Tuning an antibody against a winged helix protein

The target is a winged helix DNA-binding protein from Bacteroidota.

Target sequence: MNDSICLMKDVLKAFNEFEKSLLKVHSLSLNEAMLLCMLGEYGKGKGHLSASEIAEITGFTASHTSKVLRSAESRNWISRSLCDQDRRKMHFELTPAGLNKLKQLKGTPVEVPELLKKLL

The site is mostly helical. One stretch runs from target M34 to E41 and on into a loop, and another spans P96 to G107. The binder is an antibody Fv, numbered sequentially along each chain, with heavy loops H1 to H3 and light loops L1 to L3.

Starting antibody: VH: QVQLVQSGAEVKKPGASVKVSCKASGYTFTDYVMNWMRQAPGQGLEWMGWIITKNGGTTYADKFQGRVTFTLDTSISTAYMELSRLRSDDTAVYYCARDEVWLIDEAYWGQGTLVTVSS VL: DVVMTQSPLSLPVTLGQPASISCRSSQSLVSAFGKNRLHWYLQKPGQSPQLLIYLASDRFSGVPDRFSGSGSGTDFTLKISRVEAEDVGVYYCMQSLELPYTFGQGTKLEIK

A model of the two together, with the target as the first chain:
Amino acid sequence: MNDSICLMKDVLKAFNEFEKSLLKVHSLSLNEAMLLCMLGEYGKGKGHLSASEIAEITGFTASHTSKVLRSAESRNWISRSLCDQDRRKMHFELTPAGLNKLKQLKGTPVEVPELLKKLL
Amino acid sequence: QVQLVQSGAEVKKPGASVKVSCKASGYTFTDYVMNWMRQAPGQGLEWMGWIITKNGGTTYADKFQGRVTFTLDTSISTAYMELSRLRSDDTAVYYCARDEVWLIDEAYWGQGTLVTVSS
Amino acid sequence: DVVMTQSPLSLPVTLGQPASISCRSSQSLVSAFGKNRLHWYLQKPGQSPQLLIYLASDRFSGVPDRFSGSGSGTDFTLKISRVEAEDVGVYYCMQSLELPYTFGQGTKLEIK
């Protein structure tokens, strides 16, 4: 019987290796990269995504979602606007700079550790 | 209105190089990635790669790696594709195509440039 | 590379009748966020390709509603409810999930 907790050691190491390479090659975190990928899928015709929708799709906590959003916004990869229906809800979408970054990620892939390749 | 205007048809001998231009208008050139495709006579479409117009970063399909070079002149909103060591099976119409910002990867295409490679 | 297979390759259709084109991929085109990265293009005689349908089912701006796309995963369909003379050309499906981007072989639609 596999000990799932003990097996996480190798999975966590593989994620850390991947993120180190991602930071080195592209200067962004895995969470930022995932945010860009997600927003690239929710473009024109589907509308913007709110922070709560982003948190639900990604599985991030609300505070972690805010941190990733602020980081991506400071880099001009995403932009925000107020929803006319609810002025307290912010909506986010990918900018052209964010799209260019997403294309850079796709065109210059970082090597995926062997353990993670089996899951992807 | 978005417009991509390519350079005219070319006739080349095997072993030569060709450089096709693609001049963009109607939008901010550096906001969108430029793709290159080709279509041999009577054949389907083949993606050659793209260039990120903001920084010049290129991605080439493996088939063309080592023979194709994409470049830019952002001062005139123009992208270039150069294919070297031409062979007769490089005879094709070459297209530039701009990505759309959201979800659509090749929404706007140039008119095409016929490159003929013959002895 | 993802292989895109279209059928039929030649499609003669009577004016005003429906047409249907199939596209199958060698692997799922569903992204990590549930989108089908499959697009349809029409290349009319003597013209460059033009986008018709993106993300399997969304019509591009200006495309008549007689064009519709459906399918998910590996199996996709483009339908024309009533073929008109201006619909003549070669139809291509294209995947944008993985590099290199790849196209189907094309389906030549003709009025018989």

Nothing here is measured: all structures and binding effects are computational predictions. Each candidate is built from, and compared with, the best design so far, called the reference.

Problem: What does heavy K54->D do in H2?

Solution: It is predicted to improve binding. Lysine only grazes target N100, while aspartate rests against it and forms a hydrogen bond. A short side chain that accepts hydrogen bonds seems well suited to this asparagine's amide. The candidate becomes the reference.

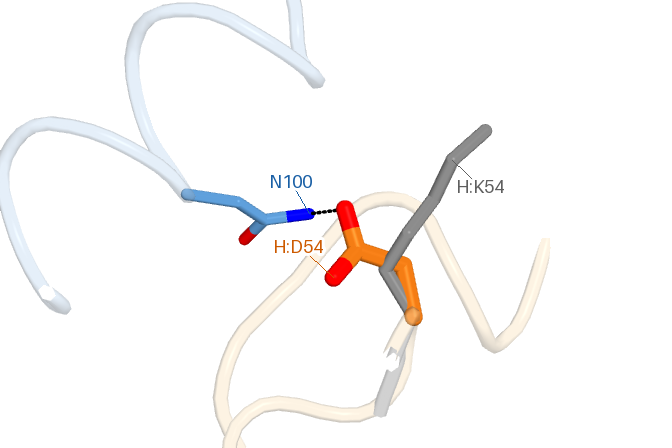
Heavy K54->D beside target N100, with the old side chain gray, the new one orange and the target blue. Only one of the repeated predictions is pictured each time, with dashes for its possible hydrogen bonds; the discussion ignores those that don't recur across predictions.

Problem: How does heavy T30->D fare in H1?

Solution: The edit is predicted to be harmless, but brings no gain and is not kept. Both residues bond to target N100 through their backbone, which may explain why the side chain matters little. Elsewhere, heavy W102 and L103 gain contacts while light F33 loses target I57.

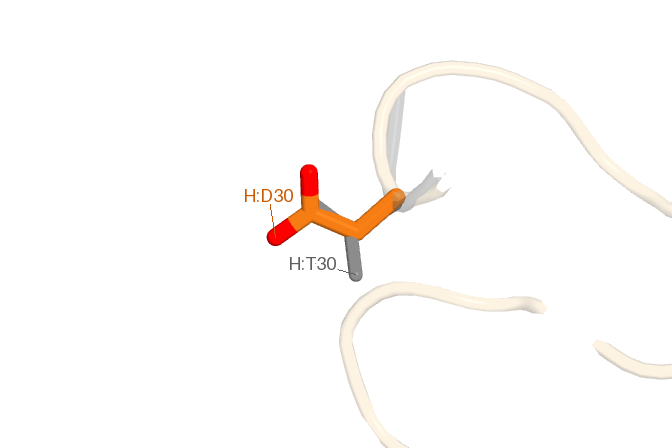
Heavy T30->D, with no target residue close enough to draw.

Problem: What follows from heavy T59->N in H2?

Solution: This is predicted to impair binding, so threonine stays. Both residues lie against target G107 and hydrogen bond to its backbone, and heavy E100 even gains a salt bridge to target K44. The contacts do not explain the setback.

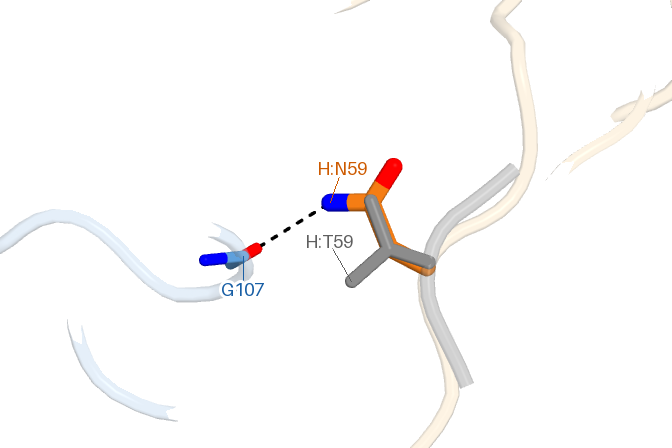
Heavy T59->N next to target G107.

Problem: And the longer amide, heavy T59->Q?

Solution: It too is predicted to be harmful and is dropped. Glutamine still touches target G107 but loses the hydrogen bond. Since asparagine keeps that bond and also falls short, threonine's compact, branched shape may matter as well.

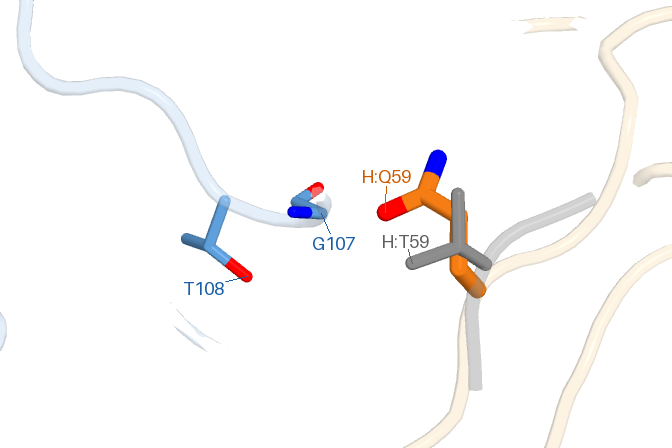
Heavy T59->Q near target G107 and T108.

Problem: What does heavy I104->T change in H3?

Solution: Predicted binding stays about level, and the reference stands. Isoleucine leans on target G43, whereas the smaller, polar threonine only brushes target K44, and light F33 picks up target M34. The isoleucine contact appears dispensable.

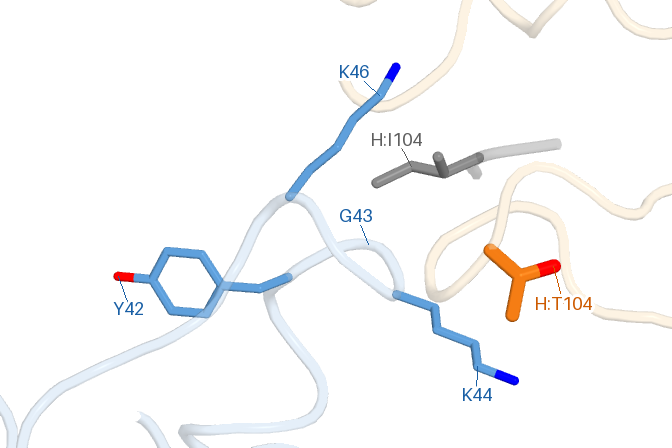
Heavy I104->T with target Y42, G43, K44 and K46.

Problem: How does light F33->H play out in L1?

Solution: The swap is predicted to impair binding and is discarded. Phenylalanine covers target C37, M38, E41 and I57, of which histidine keeps only M38 and E41. A smaller, more polar ring probably suits this largely hydrophobic patch less well, and new contacts from heavy N55 and L103 do not make up the difference.

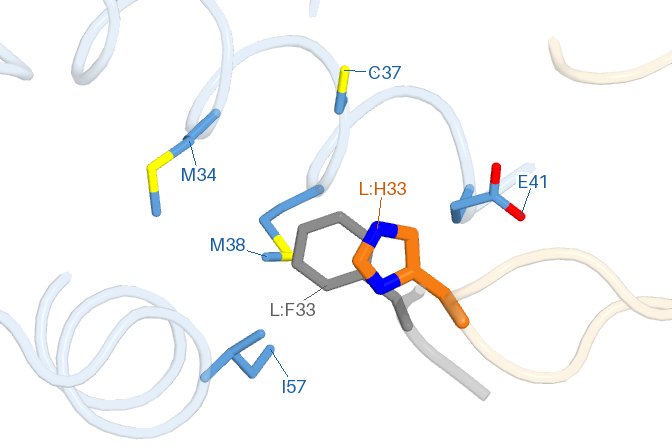
Light F33->H among target M34, C37, M38, E41 and I57.

Problem: What about light S31->A + light L55->N, in L1 and L2?

Solution: The pair is predicted to be neutral and is not adopted. Alanine touches target E41 but lacks serine's hydrogen bond, and asparagine gives up leucine's faint contact with the same glutamate. Light R37 also loses its salt bridge there. New hydrogen bonds may compensate, running from the backbone of light A32 and F33 to target E41, and from that of light F33 to target Y42.

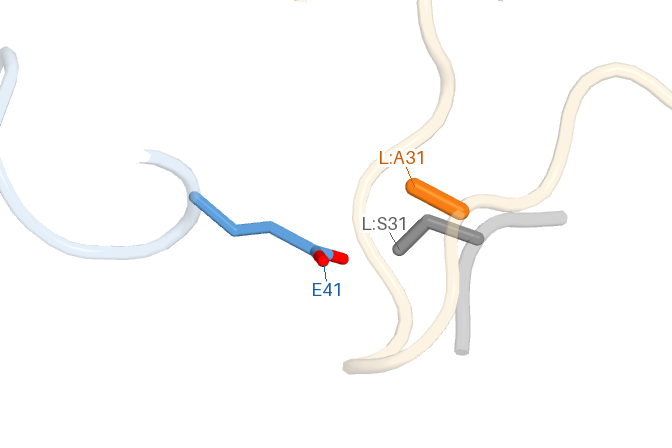
Light S31->A beside target E41.

Problem: What happens with heavy I52->Y + light S96->Q, in H2 and L3?

Solution: Together they are predicted to be very harmful, and neither is kept. In the reference, heavy I52 nestles against target N100, K103 and Q104, while light S96 skims target K106. The edited antibody cannot be placed reliably on the target, so its contacts are unknown. Crowding by the larger side chains is plausible, but neither edit can be singled out.

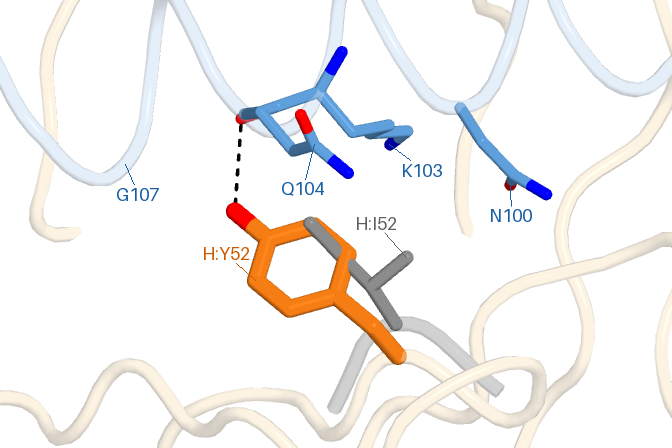
Heavy I52->Y with target N100, K103, Q104 and G107.

Problem: Where does heavy W50->F + heavy I104->W, in H2 and H3, lead?

Solution: This candidate is predicted to impair binding and is set aside. Heavy W50 lies against target K103 and K106, while phenylalanine scarcely reaches target K103 and G107. At heavy position 104, tryptophan trades target G43 for L102, K103 and K106. Losing a broad ring against the lysines' hydrocarbon stems could be the cost, as could the added bulk in H3.

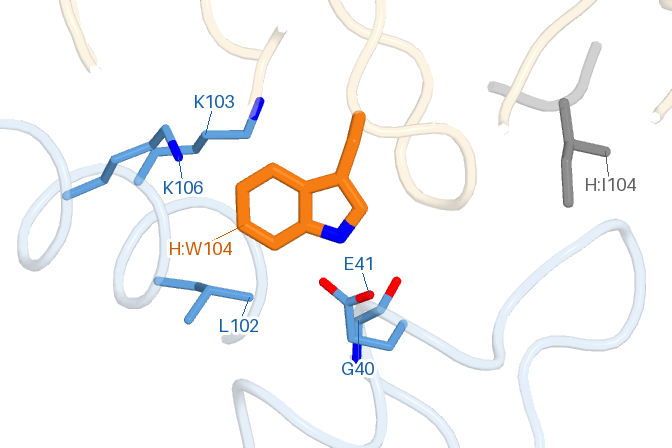
Heavy I104->W near target G40, E41, L102, K103 and K106, with the old binder laid onto the new pose.

Problem: What comes of heavy G57->K + heavy E106->A, in H2 and H3?

Solution: The pair is predicted to be helpful, and both edits enter the reference. Glycine has no stable target contact, whereas lysine reaches target Q104. Heavy N55 gains a hydrogen bond to that glutamine, and heavy W50 and D99 settle against target G107 and K103 respectively, though light F33 loses target I57. Heavy position 106 has no lasting contact before or after. Fuller coverage of the helix may explain the gain, but an indirect effect of removing the glutamate cannot be excluded.

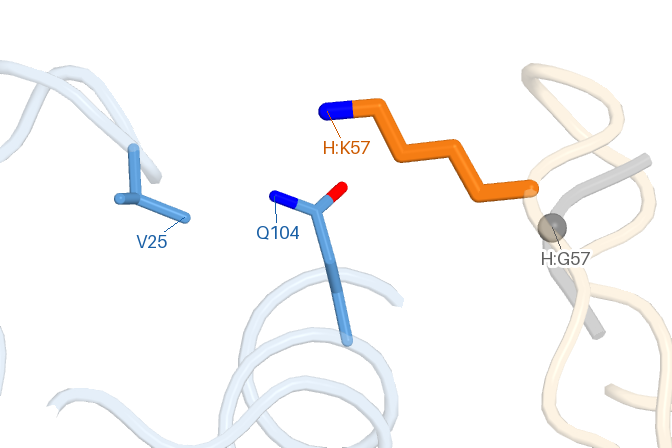
Heavy G57->K with target V25 and Q104.

Problem: What is the effect of heavy D31->Y in H1?

Solution: It is predicted to leave binding about the same, so aspartate remains. Both side chains sit against target P96, and the aromatic ring finds no additional partner.

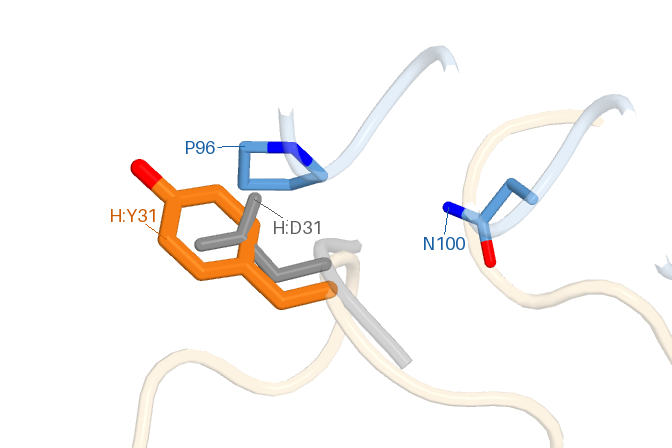
Heavy D31->Y near target P96 and N100.

Problem: How does heavy D54->Y fare in H2?

Solution: Tyrosine is predicted to be harmful, and the reference holds. It keeps aspartate's contact with target N100 but not the hydrogen bond. Lysine lacks that bond too, which supports the idea that it gives aspartate its advantage.

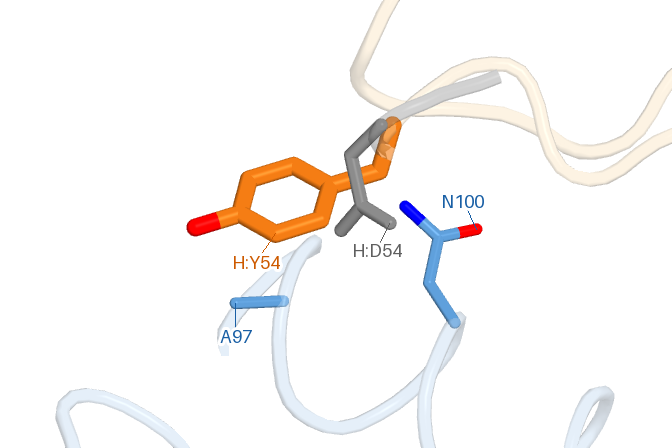
Heavy D54->Y beside target A97 and N100.

Problem: What does heavy V101->S do in H3?

Solution: Serine is predicted to improve binding and joins the reference. Valine makes only glancing contact with target L99, while serine lies against target G45. A small, polar residue may fit more comfortably beside this loop, although no new hydrogen bond appears.

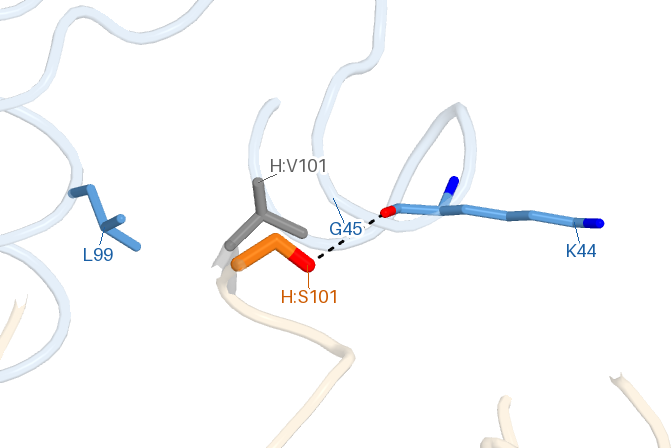
Heavy V101->S with target K44, G45 and L99.

Problem: What about heavy I52->V + light Y101->E, in H2 and L3?

Solution: The combination is predicted to be harmless, with no gain to carry forward. Valine keeps target N100 and Q104 but loses K103. Glutamate drops tyrosine's marginal contacts with target K103 and K106, and heavy W50 loses target G107. These particular contacts appear to count for little.

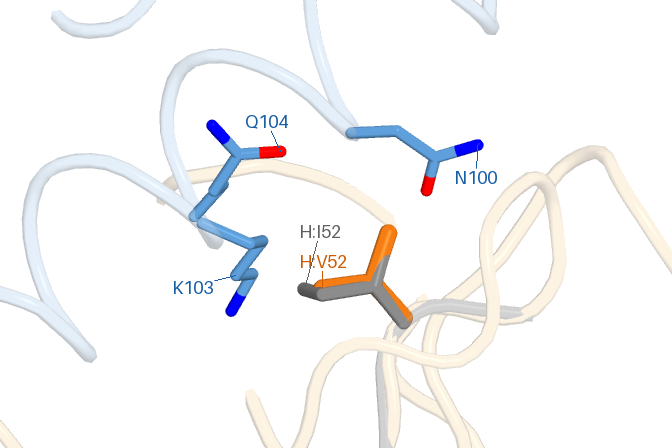
Heavy I52->V with target N100, K103 and Q104.

The best design overall carries heavy K54->D + G57->K + V101->S + E106->A, with the light chain unchanged. It is predicted to bind far better than the start, and its interface is modelled with confidence.

Final antibody: VH: QVQLVQSGAEVKKPGASVKVSCKASGYTFTDYVMNWMRQAPGQGLEWMGWIITDNGKTTYADKFQGRVTFTLDTSISTAYMELSRLRSDDTAVYYCARDESWLIDAAYWGQGTLVTVSS VL: DVVMTQSPLSLPVTLGQPASISCRSSQSLVSAFGKNRLHWYLQKPGQSPQLLIYLASDRFSGVPDRFSGSGSGTDFTLKISRVEAEDVGVYYCMQSLELPYTFGQGTKLEIK

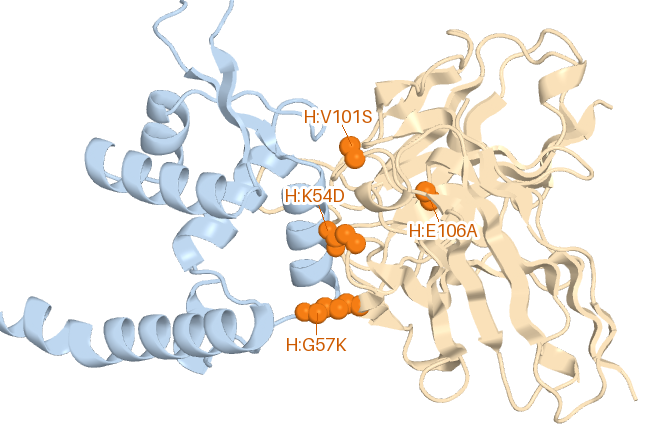
The final complex, with the target pale blue, the binder pale orange and side chains that differ from the start as orange spheres.

Along the target helix from N100 to G107, the predictions favor a closely fitted H2. That means aspartate at heavy 54 to bond with target N100, threonine at heavy 59 against target G107, and a branched hydrophobic residue at heavy 52. Lysine at heavy 57 is favored together with alanine at heavy 106. Across the site, they favor a hydrophobic ring at light 33 over target C37 and M38, and a small serine at heavy 101 beside target G45.

The modelled interface also rests on heavy D99 and D105 pairing with target K103, light R37 with target E41 and light D58 with target K44, while heavy W102 spans both helical stretches, though no candidate edits these residues. The predictions argue against lysine or tyrosine at heavy 54, amides at heavy 59 and histidine at light 33. They also disfavor heavy W50->F + heavy I104->W and, most strongly, heavy I52->Y + light S96->Q, each judged only as a pair.